# Mutational analysis of a nanobody designed against a YbaB/EbfC family protein

The target was a YbaB/EbfC family nucleoid-associated protein from Actinomadura, possibly a single domain of it, and the binder was a 124-residue nanobody (VHH).

Target sequence: MLETERAVTDYVNQLSNLGNEQRLIRITQKIRPGLGTIEVDGDGRLLHVSLDRDALMTSDRKALGRRILEALAAARTEASAHYKQEAARITRRNRV

Starting nanobody sequence: QVQLQESGGGLVQAGGSLRLSCAASEHTYGIRNTGWFRQAPGKEREFVAAINLSSDTTYYADSVKGRFTISRDNAKRTQYLQMSSLKPEDTAVYYCAASPRGFVSLSSSGYDYWGQGTQVTVSS

In silico complex, binder last:
């Protein structure tokens, strides 16, 4: 009984720690074509957008919003995949 | 497998500069991020700087922004930390770290390979 309760507590603590570590991940994706970069954390929260001024002045600016959303979606997919992979490892390590 | 070796530490006066190097022994294929951490006596290891090797995007702790620069020389499999305007509070053991993951972490737990550390001491 006490060993099972300790094992459950350790599992929950590992998942909580994964959540904390995920927030410290930084993922950068390019805004195509060469318009800049976006940065998210491991929770997919947008932290920064950097735009290349020269590229913007010679590009089709009405597509810019769509290009940013495409970069953001790619970054969020990468963040989610990392979380799922690490959560699965923790679950396998703790099977009872 | 991947072995990291720091060099370039030493004693320097406040306001001075120092360049740390981190050489990989071999088999750096698959390393996607490198970083620097430091640990002062009685304190936890803290993030200093990192670079994503695919995008060349750099990240710095607020305490070192504008004073430290991380860089790399892929031909020599070597990373550098150029430290300028050094302060006594920069005194610590500096560790290089590396990760095969596709993204940088500000946490030491995000890195799989570590050097043994090099001492930097900044006198006032």
């Amino acid at each position: 009984m006490l060993e099972t309760e300790r094992a459950v507590t350790d599992y929950v603590n590992q998942l909580s720690n994964l959540g904390n570590e995920q927030r410290l991940i930084r993922i950068t994706q390019k805004i195509r074509p060469g318009l800049g970069t976006i940065e998210v954390d491991g929770d997919g929260r947008l932290l920064h957008v950097s735009l290349d001024r020269d590229a913007l002045m010679t590009s089709d600016r009405k597509a810019l919003g769509r290009r940013i959303l495409e970069a953001l979606a790619a970054a969020r997919t990468e963040a989610s995949a990392h979380y799922k992979q690490e959560a699965a490892r923790i679950t396998r390590r703790n099977r009872v | 497998q991947v072995q990291l070796q720091e060099s370039g530490g030493g004693l320097v006066q406040a306001g001075g500069s120092l360049r740390l190097s981190c050489a990989a022994s071999e088999h750096t294929y698959g390393i996607r991020n490198t970083g620097w951490f430091r640990q002062a006596p009685g304190k936890e290891r803290e993030f200093v700087a990192a670079i994503n090797l695919s995008s060349d995007t750099t990240y710095y702790a607020d305490s070192v922004k504008g004073r430290f620069t991380i860089s790399r020389d892929n031909a020599k499999r070597t990373q550098y930390l150029q430290m300028s305007s050094l302060k006594p509070e920069d005194t610590a053991v500096y560790y290089c770290a590396a990760s095969p993951r596709g993204f940088v972490s500000l946490s030491s737990s995000g890195y799989d390979y570590w050097g043994q550390g090099t001492q930097v001491t900044v006198s006032s």

The site comprised the target's strand residues Ile25 to Thr28, Lys30, Thr37 and Glu39, together with its helical residues Glu21, Leu24, Glu78 and His82. The starting nanobody engaged it mainly through the CDR3 loop, whose Val104 and Leu106 formed backbone hydrogen bonds with the target's Arg26 and Leu24, respectively. Tyr59 in CDR2 also made contact.

All structures and effects described here were computed, and none was measured. Residues are numbered sequentially along each chain, not by an antibody scheme. Every mutation was in the nanobody, and each step was made on the running best and compared with it.

## 1. S107D

Ser107 in CDR3 hydrogen-bonded to the target's Glu21 and packed against its Leu24. The predicted consequence of S107D for complex formation was essentially none, and the starting design remained the running best.

Aspartate kept the Leu24 contact but lost the hydrogen bond and placed a negative charge near Glu21. The nanobody's Ser109 gained packing against that glutamate, which may have offset the cost.

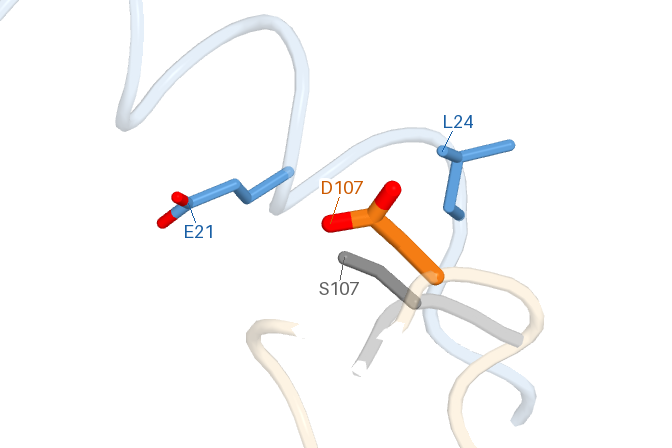
S107D beside the target's Glu21 and Leu24, with the old side chain in gray, the new one in orange and target residues in blue. The close-ups each come from a single predicted structure, whose polar contacts are dashed; the text counts only contacts that most of the models share.

## 2. L106E and S107R

Besides its backbone bond to the target's Leu24, Leu106 packed against Arg26, while Ser107 contacted the target's Glu21 and Leu24. With L106E and S107R applied, predicted binding was greatly reduced, and the pair was discarded.

The variant could not be placed reliably on the target. Pairing glutamate with Arg26 and arginine with Glu21 looks plausible on charge alone, but losing the leucine's nonpolar surface or crowding position 107 may have mattered more. The two effects could not be separated.

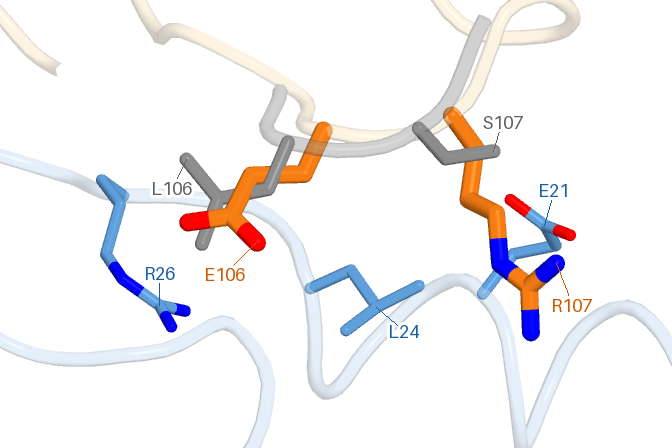
L106E and S107R with the target's Glu21, Leu24 and Arg26.

## 3. G102S

Gly102 in CDR3 only grazed the target's Glu78. When the nanobody underwent G102S, its complex was predicted to form more readily, and the variant became the running best.

Ser102 hydrogen-bonded to Glu78, and the nanobody's Leu106 gained packing against the target's Leu24. A small hydroxyl group is a good donor for a nearby carboxylate, and replacing glycine may also have steadied the loop.

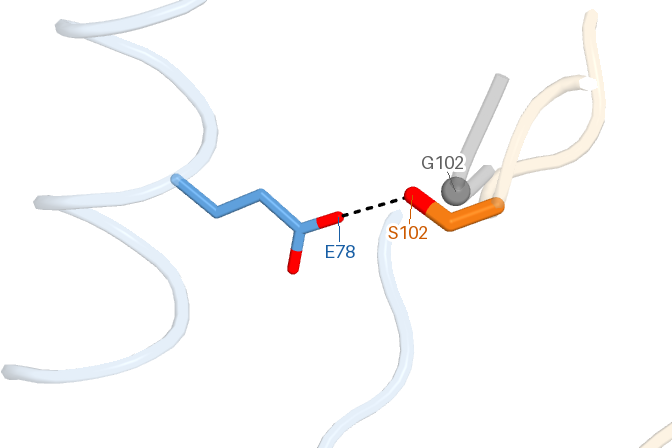
G102S next to the target's Glu78.

## 4. S107G

Ser107 still hydrogen-bonded to the target's Glu21 and rested against its Leu24. S107G, which removed the side chain, made no clear difference to predicted complex formation and was not retained.

Glycine had only marginal contact with either residue. Together with the aspartate result, this suggested that the serine's hydrogen bond contributed little.

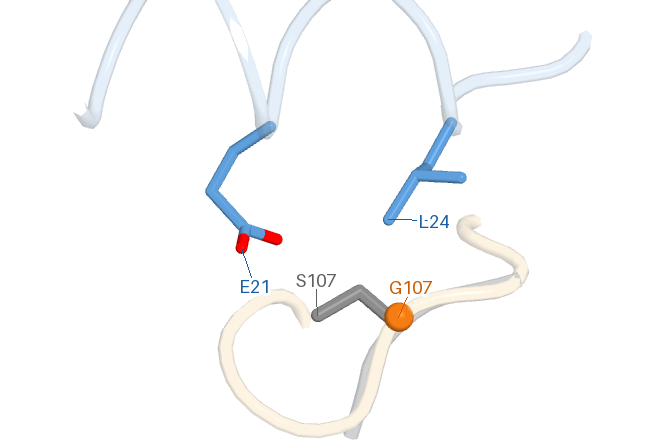
S107G with the target's Glu21 and Leu24.

## 5. F103Y

Phe103 in CDR3 packed against the target's Ile25, Ile27 and His82. With F103Y in place, binding was expected to be weaker, so phenylalanine was kept.

Tyrosine retained the Ile25 and His82 contacts but lost Ile27, and the neighboring Ser102 lost its bond to the target's Glu78. The added hydroxyl probably suited this largely nonpolar patch poorly, shifting the ring and the loop with it.

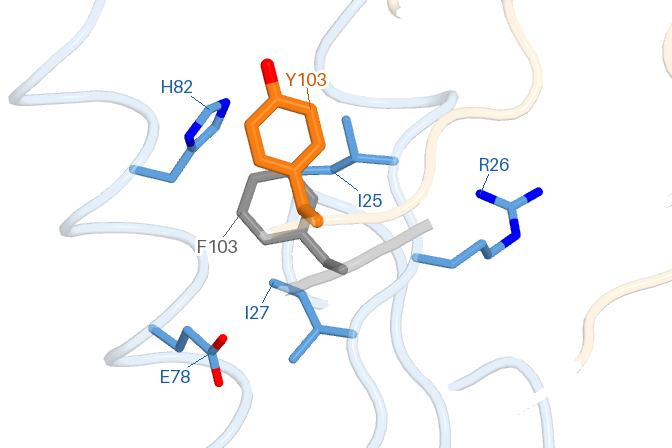
F103Y among the target's Ile25, Arg26, Ile27, Glu78 and His82.

## 6. Y59E

Tyr59 in CDR2 packed against the target's Arg26 and Glu39 and hydrogen-bonded to its Thr28. After Y59E, the complex was predicted to form more readily, and this variant became the running best.

Glu59 still packed against Arg26, but it lost the Thr28 bond and lay close to the like-charged Glu39. These contacts did not explain the gain. General attraction to the positive Arg26 was a possible contributor, although no salt bridge was seen.

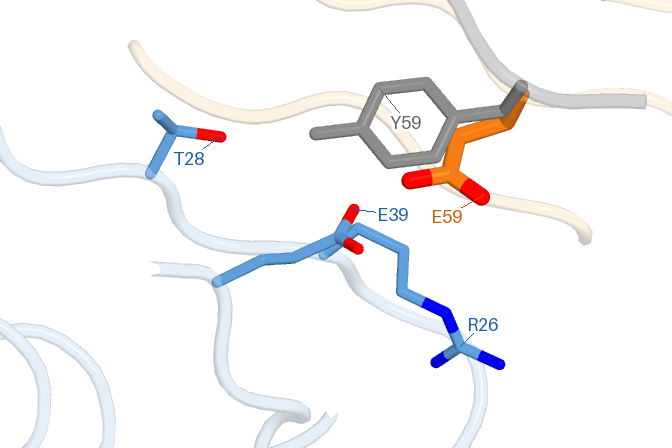
Y59E with the target's Arg26, Thr28 and Glu39.

## 7. V104Q

Val104 in CDR3 packed against the target's Arg26 in addition to bonding with its backbone. The predicted effect of V104Q on complex formation was negligible, and the running best was unchanged.

Glutamine lost the packing but preserved the backbone hydrogen bond. This position therefore appeared to act mainly through its main chain.

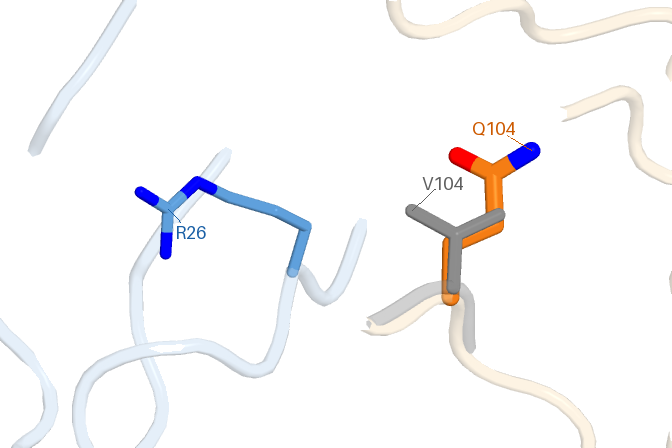
V104Q beside the target's Arg26.

## 8. V104I

V104I replaced the same valine, still against the target's Arg26, with a slightly larger branched residue. With this mutation applied, predicted binding was maintained, and valine stayed.

Like glutamine, isoleucine kept the backbone bond without the packing. Similar results from a polar and a nonpolar residue supported a minor role for this side chain.

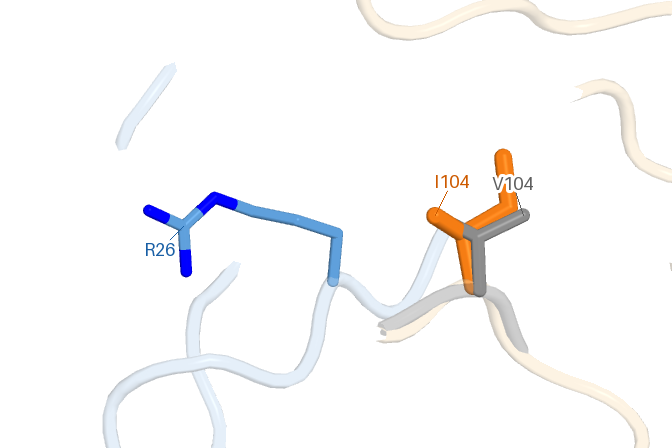
V104I beside the target's Arg26.

## 9. S55T and S109K

Ser55 in CDR2 lay at the edge of contact with the target's Thr28, and Ser109 in CDR3 hydrogen-bonded to its Glu21. When the nanobody carried S55T and S109K, the modelled complex formed more readily, and both entered the running best.

Thr55 hydrogen-bonded to Thr28 and packed against it and the target's Lys30. The nanobody's Asn52 and Thr57 also gained hydrogen bonds to Thr28, and Thr57 packed against the target's Thr37. Lys109 packed against Glu21 in place of the former hydrogen bond.

Threonine's extra methyl group may have seated CDR2 on the strand, while lysine offered a charge complementary to Glu21. Neither mutation was tested alone, so the gain belonged to the pair.

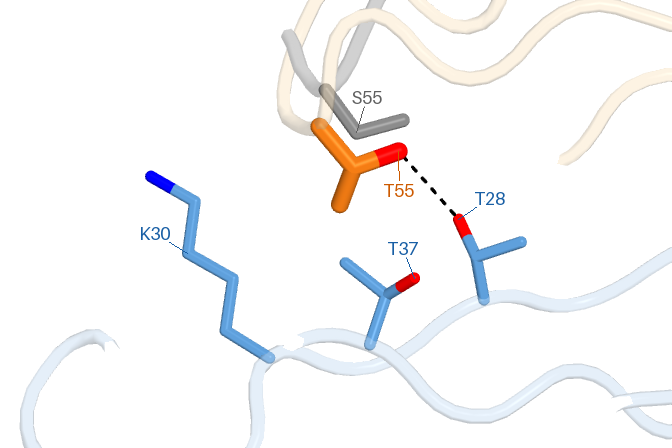
S55T with the target's Thr28, Lys30 and Thr37.

## 10. V104I and S107Q

Val104 bonded to and packed against the target's Arg26, and Ser107 contacted its Glu21 and Leu24. The predicted consequence of combining V104I with S107Q was a large loss in complex formation, and neither was kept.

No dependable bound arrangement emerged. Because V104I alone had been neutral in an earlier design, suspicion fell on the glutamine or on the combination. Position 107 had tolerated glycine and aspartate, whereas both variants with a longer residue there fared badly. Limited room would fit that pattern, but each of those variants carried a second mutation.

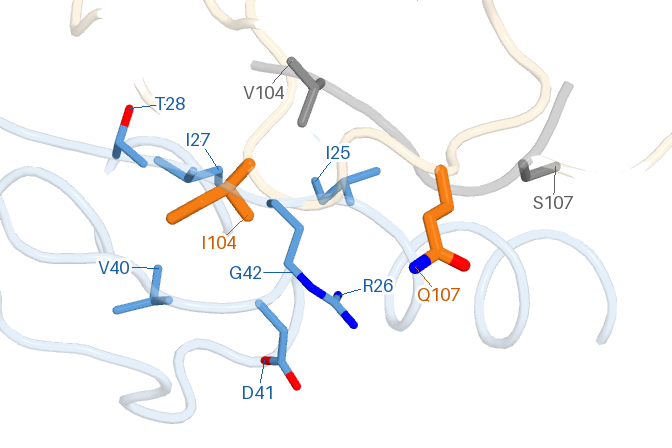
V104I and S107Q laid onto the earlier design's pose, with the target's Ile25 to Thr28 and Val40 to Gly42.

## 11. S54R and P100R

Ser54 in CDR2 brushed the target's Lys30, and Pro100 in CDR3 had no persistent target contact. With S54R and P100R applied, binding was expected to stay about the same, and the pair was not adopted.

Arg54 hydrogen-bonded to the backbone of the target's Thr28, while Arg100 found no stable partner. The new bond may have been offset by the cost of ordering a flexible side chain near the positive Lys30.

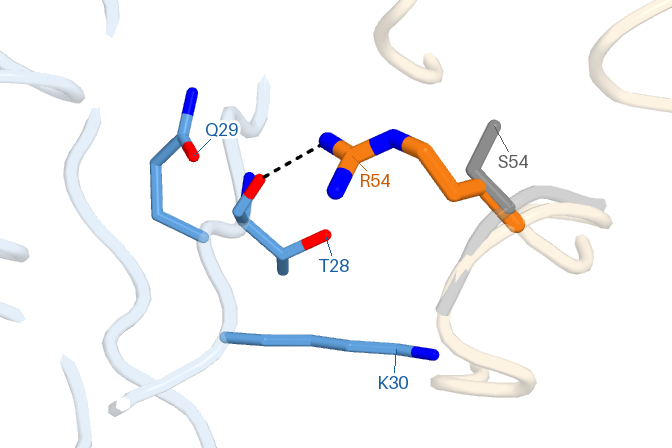
S54R with the target's Thr28, Gln29 and Lys30.

## 12. R101K

Arg101 in CDR3 made only glancing contact with the target's His82. After R101K, the complex was predicted to form about as readily, and arginine was kept.

Lysine was equally peripheral to His82. Exchanging one long, positive side chain for another probably changed little at the rim of the interface.

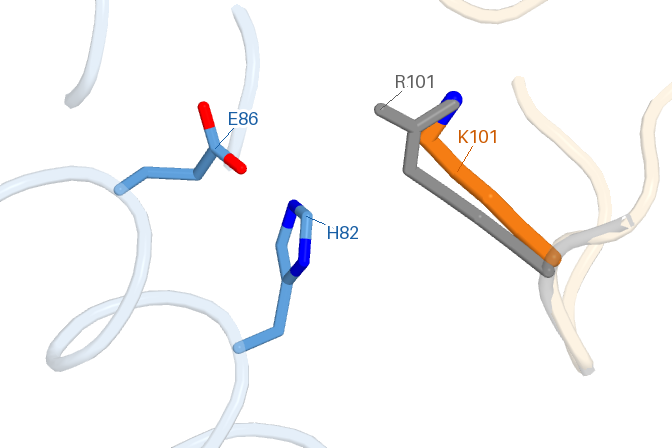
R101K near the target's His82 and Glu86.

## 13. L106G

Leu106 now packed against both Leu24 and Arg26 of the target and kept its backbone bond to Leu24. L106G brought a large loss in predicted complex formation and was discarded.

The variant had no well-defined position on the target. Glycine can form the same backbone bond, but it offers no side chain for packing and makes a loop more flexible. This single mutation pointed to leucine as an anchor, and its removal may also have contributed to the loss in step 2.

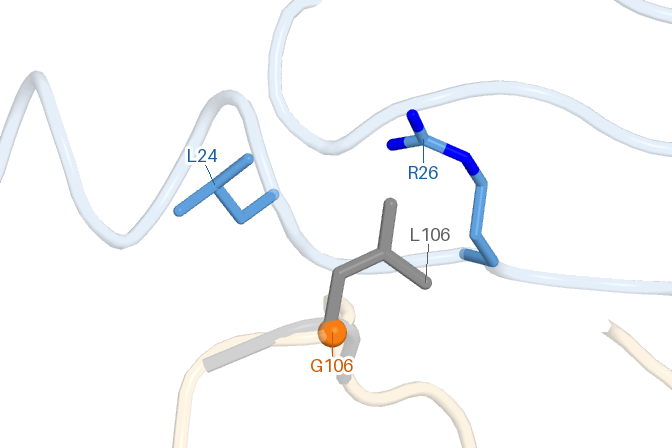
L106G laid onto the earlier design's pose, with the target's Leu24 and Arg26.

## 14. P100R

Pro100, which made no sustained contact with the target, was mutated on its own. With P100R applied, modelled binding was maintained, and the running best did not change.

Arginine again failed to engage the target. The CDR3 loop apparently did not depend on proline's rigidity at this position.

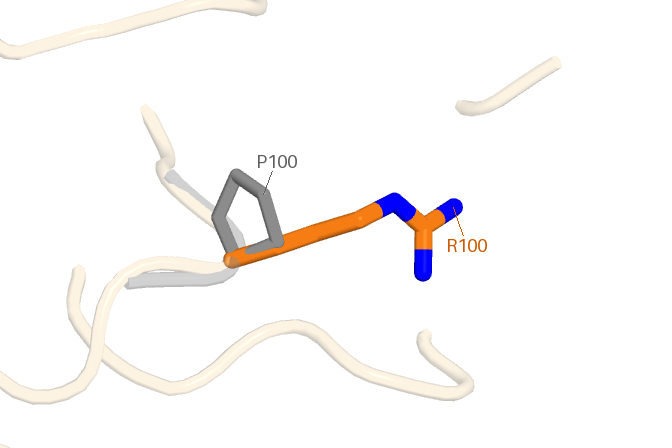
P100R, with no target residue close enough to be drawn.

## 15. G30D and S54R

The nanobody's Gly30 in CDR1 had no lasting target contact, and its Ser54 lay just within reach of the target's Lys30. When it underwent G30D and S54R, the complex was expected to form about as readily as before, so neither was retained.

Asp30 stayed out of the interface. Arg54 again bonded to the backbone of the target's Thr28, and its own backbone bonded to Lys30. These additional hydrogen bonds evidently offered little net benefit.

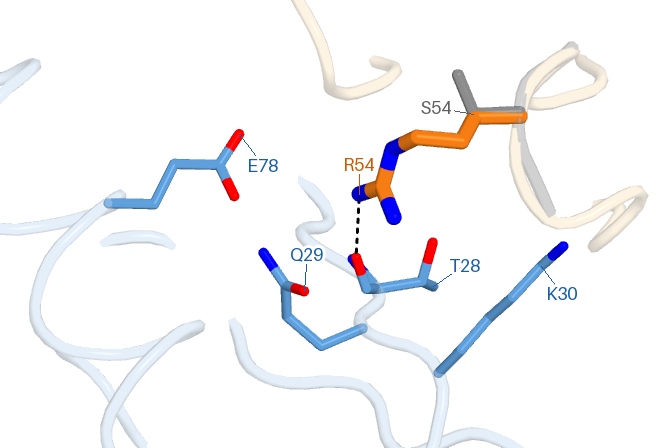
S54R with the target's Thr28, Gln29, Lys30 and Glu78.

## 16. S54R and R101K

Ser54 and Arg101 lightly touched the target's Lys30 and His82, respectively. S54R with R101K made no appreciable difference to predicted complex formation, and the running best stood.

Arg54 once more reached the backbone of the target's Thr28, while Lys101 had no steady contact. Arg54 had thus formed this bond alongside three different partner mutations without a predicted gain, suggesting that it added little.

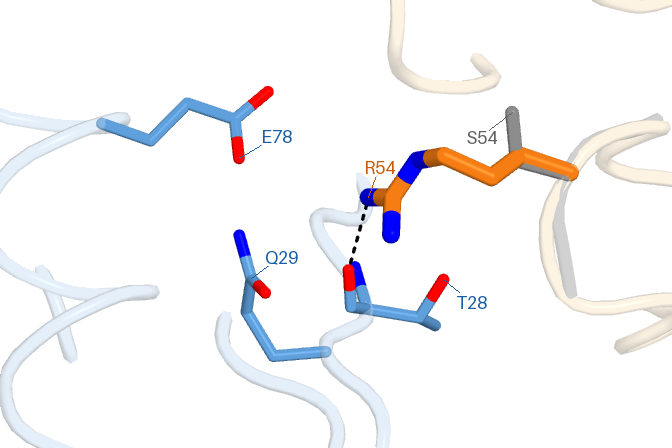
S54R with the target's Thr28, Gln29 and Glu78.

## Final design and requirements of the site

The best design overall came from step 9 and carried S55T, Y59E, G102S and S109K. Its predicted binding was far better than that of the starting nanobody, and its interface was modelled with confidence.

Final nanobody sequence: QVQLQESGGGLVQAGGSLRLSCAASEHTYGIRNTGWFRQAPGKEREFVAAINLSTDTTEYADSVKGRFTISRDNAKRTQYLQMSSLKPEDTAVYYCAASPRSFVSLSSKGYDYWGQGTQVTVSS

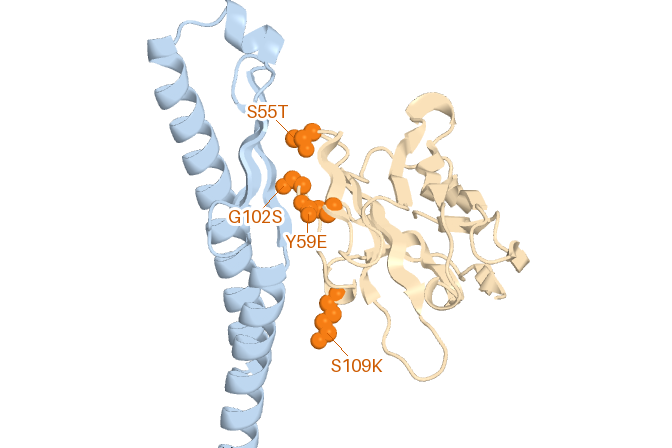
The whole final complex, with the target in pale blue, the nanobody in pale orange and side chains that differ from the start as orange spheres.

The predictions favored a CDR3 loop whose backbone at positions 104 and 106 paired with the target's Arg26 and Leu24. Leucine at 106 supplied packing against those same residues, and phenylalanine at 103 covered the target's Ile25, Ile27 and His82. Serine at 102 provided a small donor for the target's Glu78.

In CDR2, they favored the compact polar residues Asn52, Thr55 and Thr57 around the target's Thr28, and glutamate over tyrosine at 59 beside its Arg26, for reasons that remained unclear. Lysine at 109, against the target's Glu21, was supported only jointly with Thr55.

The mutations tried at nanobody positions 30, 54, 100 and 101, and single mutations at 104, offered no predicted gain. The predictions argued against removing Leu106, against adding a hydroxyl to Phe103 and, less certainly, against long side chains at 107.